The target is ApaG, a protein from Flavobacteriia annotated as a Co2+/Mg2+ efflux protein. The binding site lies across several of its strands and the loops beside them, and mixes hydrophobic side chains with polar and charged ones.

Target sequence: MTRKTINNIKISVKTNFRDDVSDVNHGSYLYNYRIVIQNLGINEIQLLRRYWKIEHLNHGASIVSGEGVVGEQPILQQNEVFAYMSGCQMIAPIGRMSGYYTFKDLVTGEVFPVEIPAFQLVYPAIMN

The binder is a nanobody of 112 residues, numbered sequentially along the chain, with no antibody numbering scheme.

Starting sequence: EVQLVESGGGLVQAGGSLRLSCVASGITSRSRNMAWYRQPPGNERDWVATIQGGATYYADSVKGRFTVSRDNAKNTLYLQMNSLEPEDTATYYCWDFNRLIWGQGTLVTVSS

Backbone model:
Amino acid sequence: MTRKTINNIKISVKTNFRDDVSDVNHGSYLYNYRIVIQNLGINEIQLLRRYWKIEHLNHGASIVSGEGVVGEQPILQQNEVFAYMSGCQMIAPIGRMSGYYTFKDLVTGEVFPVEIPAFQLVYPAIMN
Amino acid sequence: EVQLVESGGGLVQAGGSLRLSCVASGITSRSRNMAWYRQPPGNERDWVATIQGGATYYADSVKGRFTVSRDNAKNTLYLQMNSLEPEDTATYYCWDFNRLIWGQGTLVTVSS
């Protein structure tokens, strides 16, 4: 689990390799990642957008961005938690995801980025 | 409810072409990360092609013959299949790996 707190927003990440939908013999390595977001600040906030950089070791990088996460733009009151699970495909046995969410403070109207802690995606067979 | 519905399958002679569609229905946002899989008769489901953000990836067996694309305005994933071979005979499924849901499949039969 990788974890970071920026602007009183705590973000935690856990990953899981999906053997059932991966096809490693053809270069498809599929992972789930579970994100937990907690608002430690006083003001109500809303997650507006996501930005992901997906890096494949020795195979380059790509960008995934858009509105919300998994079809939602959750609103979080003080101490409230939002969790979701999603997936990412790698074309190499080692990769890395990094990025940020864009939030809006619903009291002040300020829009601000919050960095997502970078994490590696490693095919289990090569970790030993 | 979000559902994925594949269409465009059918019977085609070797060397022919088909275009498969996968339409997301129900309350869905634009999905940007989807894949095509296929299950030949009596065999396991194999990965065919993926679109993830602006990148596309293909299994070696279909590279150069198949093209995956997406129309974000229509929430539709396409698979253009050219130079079809009997070995391409399978039920083709779309997979949304952001929402972790499968379509119901569309059958492609390639005859000699």

All structures and binding outcomes here are computed, with a model scoring each interface, and none is measured. Each design is compared with the baseline, the best design up to that point, which is at first the starting nanobody. Mutations always refer to the binder.

Problem: What happens when T50S and G53Q are made together in CDR2?

Solution: The design is far inferior by the score. In the baseline, binder T50 hydrogen-bonds to target Q89 and rests against it, while binder G53 only grazes target I63 and V64. Serine keeps the hydroxyl but gives up a methyl group, and glutamine adds a long side chain where there was none. The model cannot place this variant reliably, so its contacts are unknown. Both mutations are dropped.

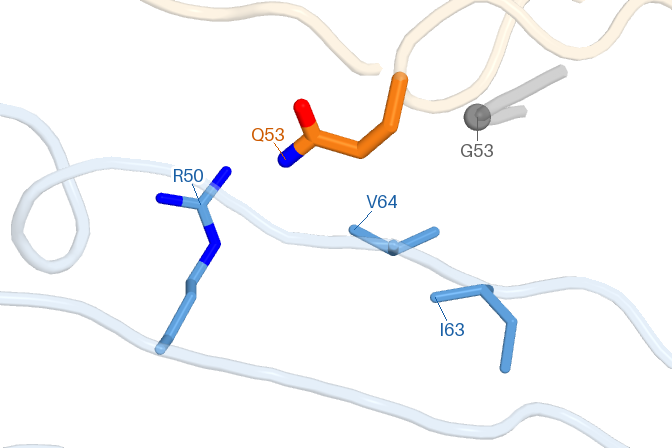
G53Q near target R50, I63 and V64, with the old side chain in gray, the new one in orange and target residues in blue. Only one of the repeated predictions is pictured each time, with dashes for its possible hydrogen bonds; the discussion ignores those that don't recur across predictions.

Problem: How does the nanobody fare with G54I and Y57F, both in CDR2?

Solution: The pair is predicted to weaken binding greatly, and it is discarded. Binder Y57 hydrogen-bonds to target H56 and lies against target I91. Phenylalanine retains the ring but lacks the hydroxyl for such a bond. Binder G54 just brushes target I63, and a branched isoleucine could restrict the loop there. With no dependable pose, either mutation could be responsible.

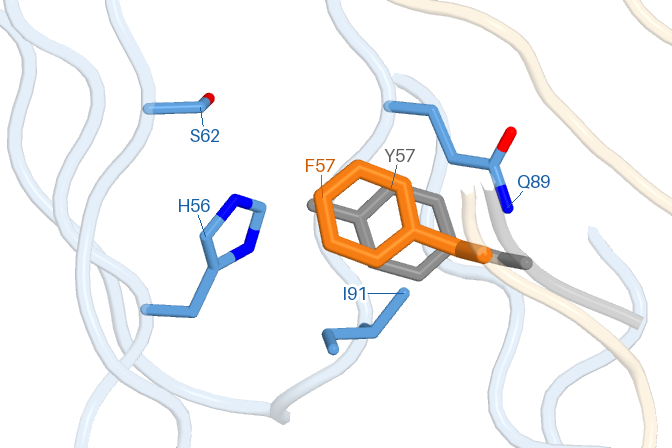
Y57F beside target H56, S62, Q89 and I91.

Problem: Suppose CDR2 takes Q52Y and Y57Q. What follows?

Solution: By the score, this design is much inferior, and the baseline stands. Binder Q52 normally leans on target I54 and hydrogen-bonds to the backbone of target Q89. A rigid tyrosine is unlikely to reproduce that reach, while glutamine at binder 57 offers no ring to target I91. Both residues can still form hydrogen bonds, which suggests that shape matters too, although the variant's placement is uncertain.

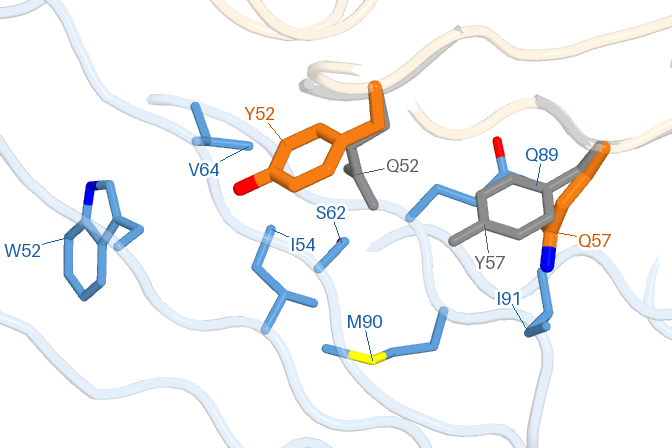
Q52Y and Y57Q, laid onto the earlier design's pose, with target I54, S62, Q89 and I91.

Problem: What is the effect of two larger CDR2 residues, G53R and Y57W?

Solution: Predicted binding weakens sharply, and neither is kept. Tryptophan is aromatic and can donate a hydrogen bond, but its size and donor position differ from those of the tyrosine that meets target H56 and I91. Arginine brings bulk and charge close to the hydrophobic target I63 and V64. Either could disturb the fit, and no trustworthy pose emerges to tell them apart.

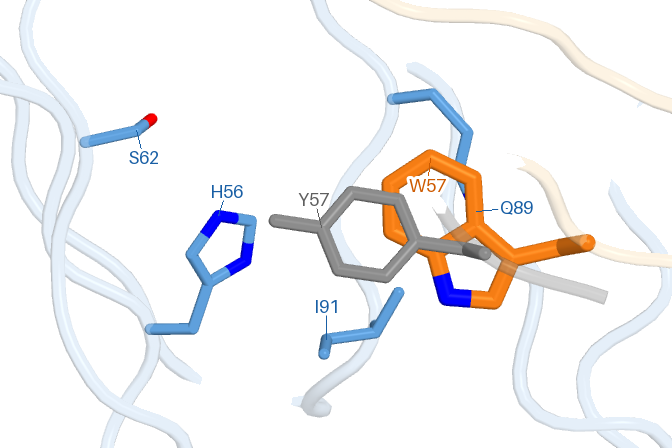
Y57W with target H56, S62, Q89 and I91.

Problem: How does R32Y in CDR1 combine with G53Q in CDR2?

Solution: The combination is inferior by the score and is set aside. Binder R32 makes only glancing contact with target R50 and S65, so tyrosine removes a positive charge near another without sacrificing an established bond. The pose is again unresolved. G53Q has now appeared in two losing designs with different partners, which casts suspicion on it without isolating it.

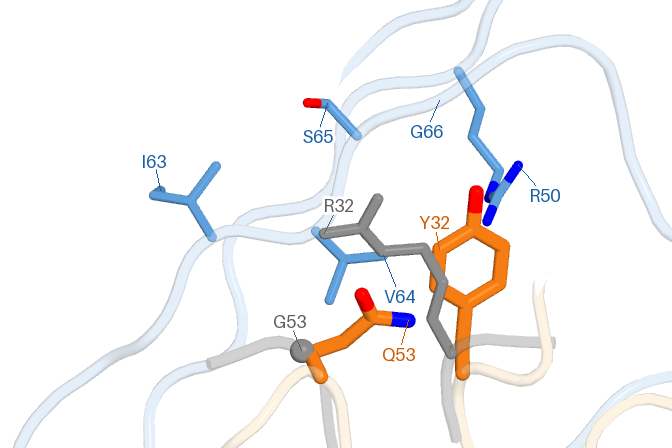
G53Q and R32Y near target R50, I63, V64 and S65.

Problem: What do Q52L in CDR2 and L100G in CDR3 do together?

Solution: They are predicted to weaken binding by a wide margin, so the baseline is unchanged. Leucine at binder 52 might still touch target I54, but its side chain cannot hydrogen-bond to the backbone of target Q89. Glycine at binder 100 removes the side chain that sits against target N32 and M85. The model finds no convincing arrangement, perhaps because both loops lose support at once.

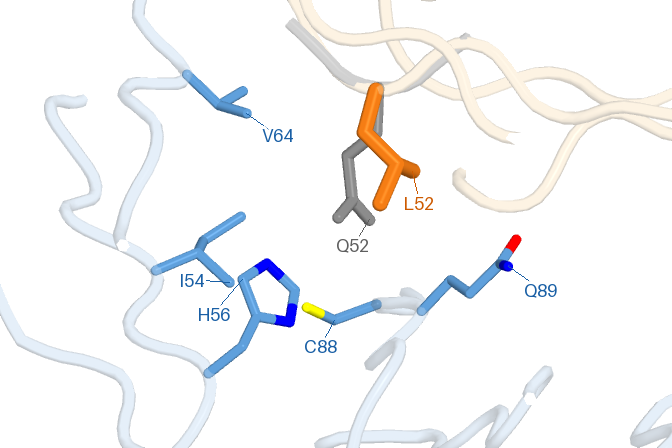
Q52L, laid onto the earlier design's pose, near target I54, V64 and Q89.

Problem: What comes of pairing T50S with Q52Y in CDR2?

Solution: The result is far inferior by the score and is not carried forward. Both original residues hydrogen-bond to target Q89, with binder Q52 reaching its backbone. Serine could preserve the threonine's bond, whereas tyrosine is a poor mimic of glutamine. That makes Q52Y the likelier cause on chemical grounds, though there is no firm pose to confirm it.

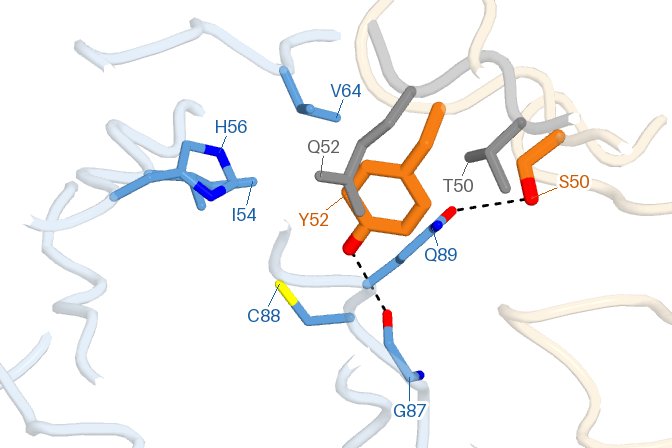
Q52Y and T50S near target I54, V64, C88 and Q89.

Problem: How does the design respond to N33I in CDR1 and G53N in CDR2?

Solution: A large weakening of binding is predicted, and both are rejected. Binder N33 and G53 each skim target V64, and G53 also skims target I63. Isoleucine might seem a natural neighbor for valine, but the variant yields no credible pose. Such faint original contacts do not explain the loss, and altered loop shape is one possibility.

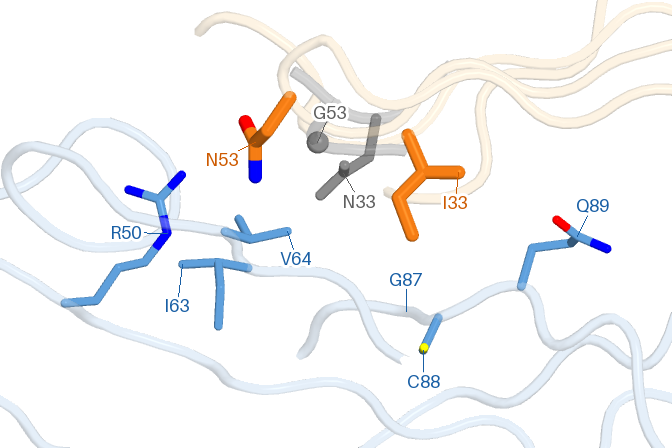
N33I and G53N near target I63, V64 and Q89.

Problem: What if G54L in CDR2 accompanies N98Y in CDR3?

Solution: This design is inferior by the score, and the baseline remains. Binder N98 hydrogen-bonds to target S86 through both its backbone and its side chain. Tyrosine replaces the small amide with a bulky ring, while leucine enlarges the glycine beside target I63. The new contacts cannot be established, so the loss belongs to the pair.

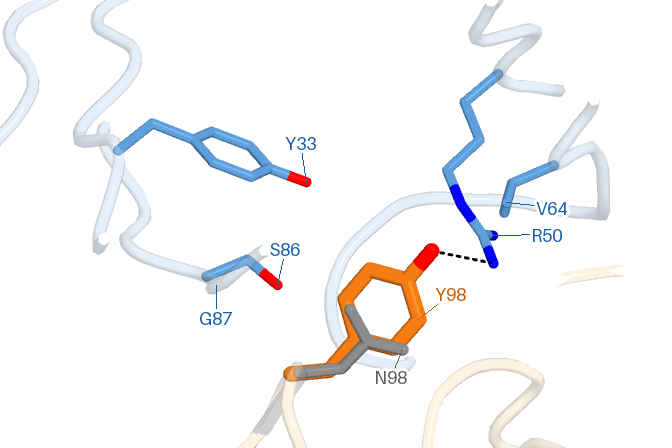
N98Y near target R50, V64, S86 and G87.

Problem: Where do T50N in CDR2 and N98L in CDR3 leave the design?

Solution: Binding is predicted to weaken considerably, so both are left behind. Leucine resembles asparagine in size but has no polar group to offer target S86 or its neighbors. Asparagine at binder 50 changes the reach and shape of the group facing target Q89. Lost hydrogen bonding is a plausible cause, but the model settles on no clear pose.

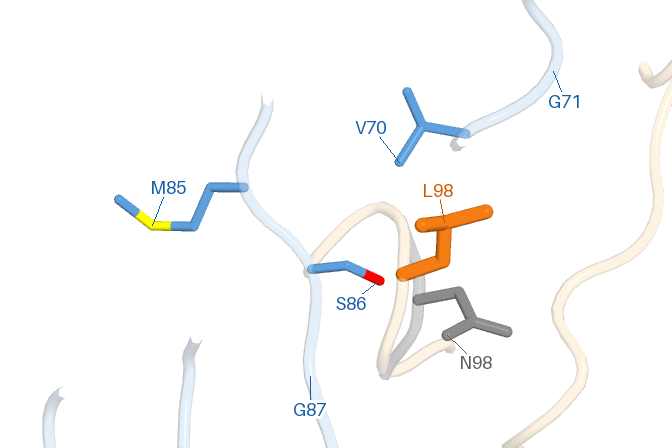
N98L, laid onto the earlier design's pose, near target V70, M85, S86 and G87.

Problem: What happens with opposite charges in CDR2, G53D and Y57R?

Solution: The design is greatly inferior by the score and is abandoned. Aspartate puts a charge beside target I63 and V64, and arginine replaces the ring that spans target H56 and I91. The variant cannot be positioned with confidence. Hydrophobic surfaces do little to compensate a charged group for lost water, which may contribute.

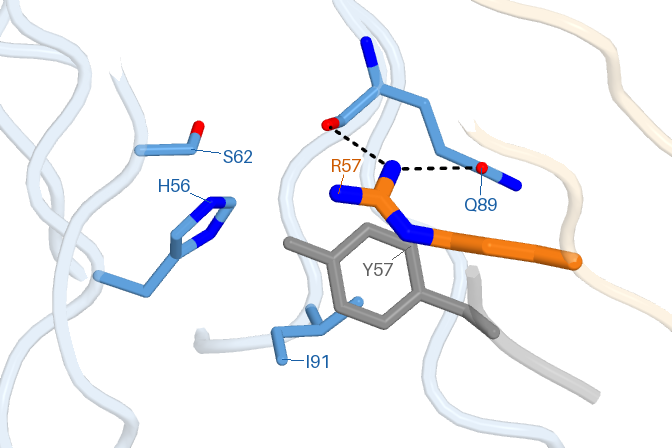
Y57R beside target H56, S62, Q89 and I91.

Problem: How do T50S in CDR2 and N98Q in CDR3 perform together?

Solution: They are predicted to strengthen binding, and this design becomes the baseline. Binder Q98 keeps the backbone hydrogen bond to target S86, while its side chain now bonds to target R50 instead. The extra methylene probably gives the amide that reach. Binder S50 still hydrogen-bonds to target Q89 but no longer nestles against it. Elsewhere, binder F97 gains contact with target Q89, and binder L100 with target S86. Evidently serine at binder 50 can be tolerated, which points toward its partners in the earlier losses.

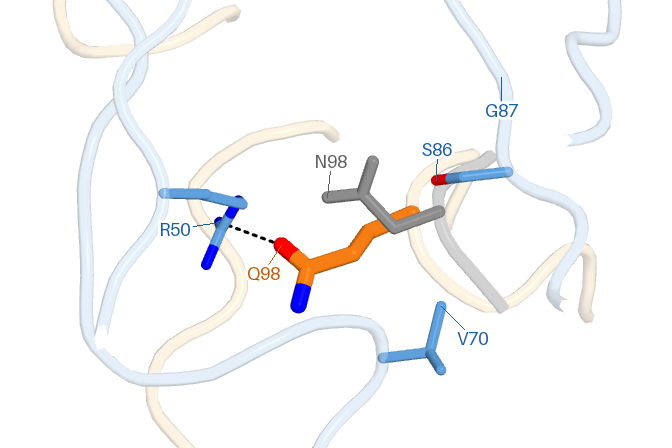
N98Q with target R50, V70, S86 and G87.

Problem: From this baseline, what is the effect of R30S in CDR1 and the reversion S50T in CDR2?

Solution: The design is superior by the score and takes over as the baseline, with Q98 retained. Threonine restores the close contact with target Q89 alongside the hydrogen bond, presumably through its methyl group. Binder residue 30 has no lasting target contact as either arginine or serine, so any effect there is likely indirect. Binder R32 now settles against target V64, and binder F97 against target G87. The restored contact is the most visible explanation, but the mutations are not tested separately.

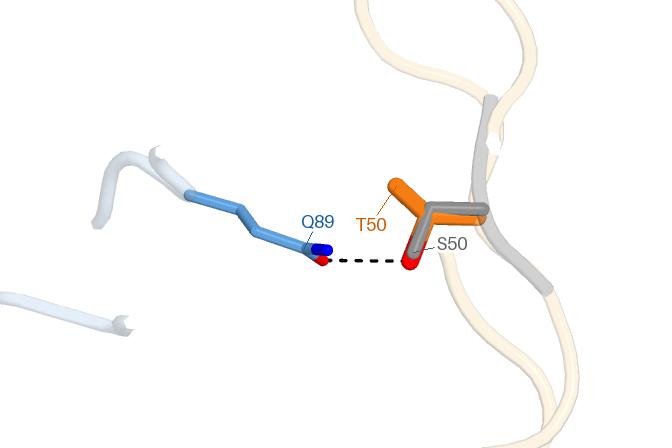
S50T beside target Q89.

Problem: What do the conservative CDR3 mutations F97Y and L100I bring?

Solution: They are predicted to weaken binding severely, and the baseline holds. Binder F97 lies along target G87, C88 and Q89 and forms a backbone-to-backbone hydrogen bond with G87. An added hydroxyl may not fit there. Isoleucine branches closer to the backbone than leucine and may fit poorly against target N32, M85 and S86. Both explanations are tentative, since the pose is unreliable.

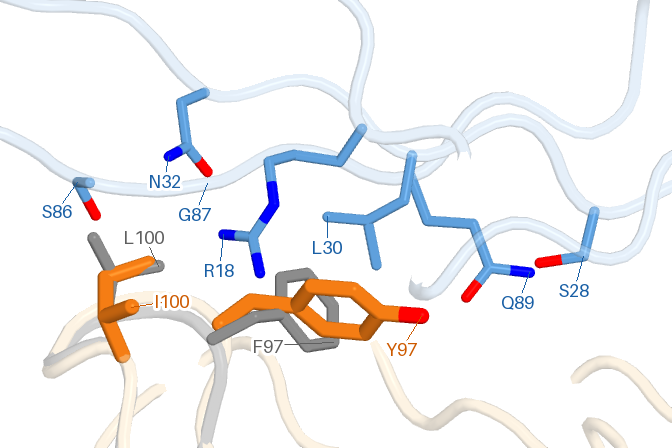
F97Y and L100I, laid onto the earlier design's pose, near target L30, N32, S86, G87 and Q89.

Problem: What results from R32F in CDR1 with F97L in CDR3?

Solution: This pair is superior by the score, and both mutations enter the baseline. Binder L97 preserves the backbone bond to target G87 and the contact with target Q89. It gives up the ring's contact with target G87 and C88 and touches target L30, a suitable hydrophobic partner. Binder F32 loses the arginine's contact with target V64 and makes no persistent replacement. Leucine may simply fit better, although removing a positive charge near target R50 could also help.

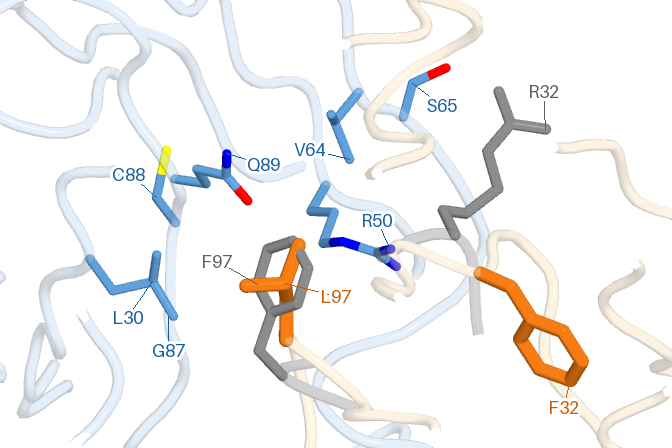
F97L and R32F with target L30, R50, V64, G87 and Q89.

Problem: How does the baseline take G53L in CDR2 and L100P in CDR3?

Solution: Predicted binding weakens substantially, and neither mutation stays. Leucine at binder 53 matches the hydrophobic character of target I63 and V64, yet may need more room than exists. Proline constrains the CDR3 backbone and removes the leucine's reach toward target N32, M85 and S86. No well-defined pose is available to apportion the loss.

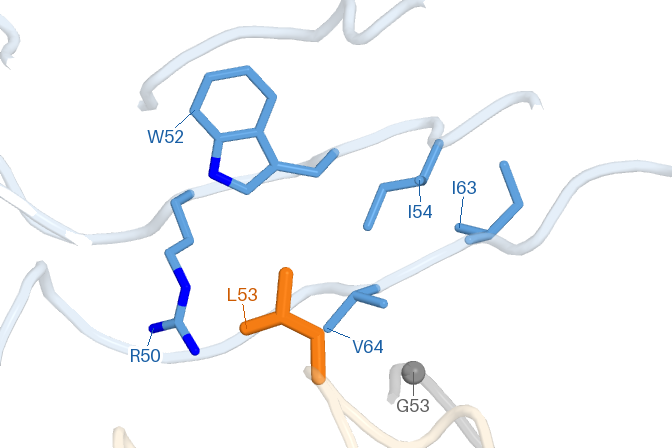
G53L near target I54, I63 and V64.

Problem: What about two flexible side chains, G53K in CDR2 and L100M in CDR3?

Solution: The design is far inferior by the score, leaving the baseline in place. Methionine is hydrophobic but lacks the branched tip that leucine presents to target N32, M85 and S86. Lysine adds length and charge beside target I63 and V64. The pose remains undetermined. Polar, charged and hydrophobic replacements for binder G53 all appear in losing designs, suggesting a need for space or backbone freedom, although each comes with another mutation.

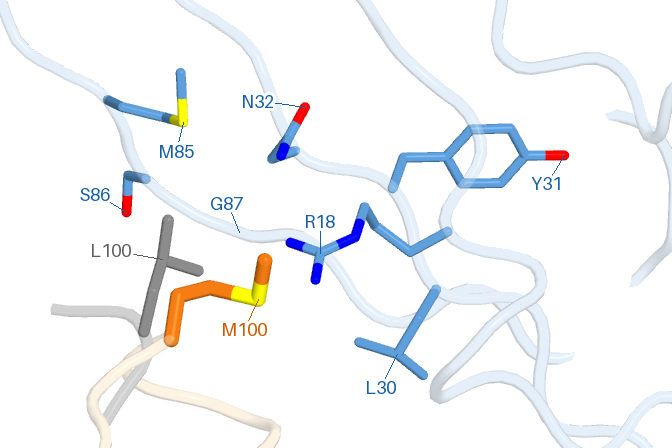
L100M near target L30, N32, M85 and S86.

The best design overall carries R30S, R32F, F97L and N98Q. It is far superior to the start by the score, and its predicted interface is moderately confident.

Final sequence: EVQLVESGGGLVQAGGSLRLSCVASGITSSSFNMAWYRQPPGNERDWVATIQGGATYYADSVKGRFTVSRDNAKNTLYLQMNSLEPEDTATYYCWDLQRLIWGQGTLVTVSS

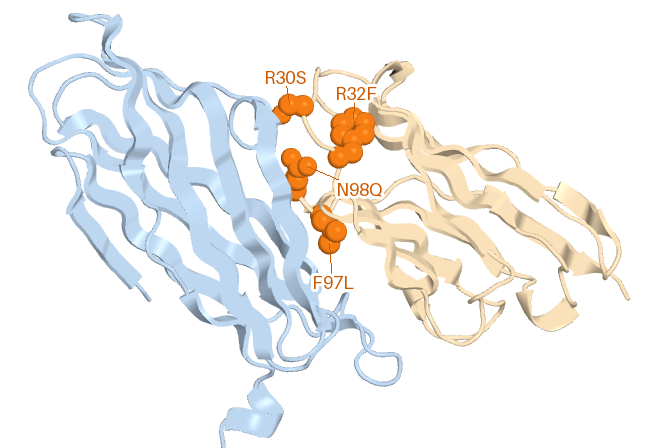
The final complex, with the target in pale blue, the binder in pale orange and side chains that differ from the start as orange spheres.

The predictions favor a binder that grips the target stretch from M85 to I91. In CDR3, they favor leucine at 97, against target L30 and Q89 with a backbone bond to G87, and leucine at 100, against target N32, M85 and S86. Glutamine is preferred at binder 98, though the final model retains only its backbone bond to target S86 and not the bond to target R50. In CDR2, the favored residues are T50 against target Q89, Q52 linking target I54 to the Q89 backbone, and Y57 offering a hydroxyl to target H56 and a ring to I91.

Aromatic binder residues, never varied here, supply the rest: Y37, W95 and W102 gather around target V21, and W47 meets target D23, H26, S28 and Q89. Binder D46 remains near the like-charged target D23, and relieving that is untested. Binder S30 and F32 come with improved designs but have no steady target contact.

The predictions argue against adding side chains at binder G53 or G54, replacing Q52, Y57 or L100, or using tyrosine at 97 and tyrosine or leucine at 98. Because every design changes two residues, these cautions rest on combinations, and they are strongest where different pairings repeatedly give the same result.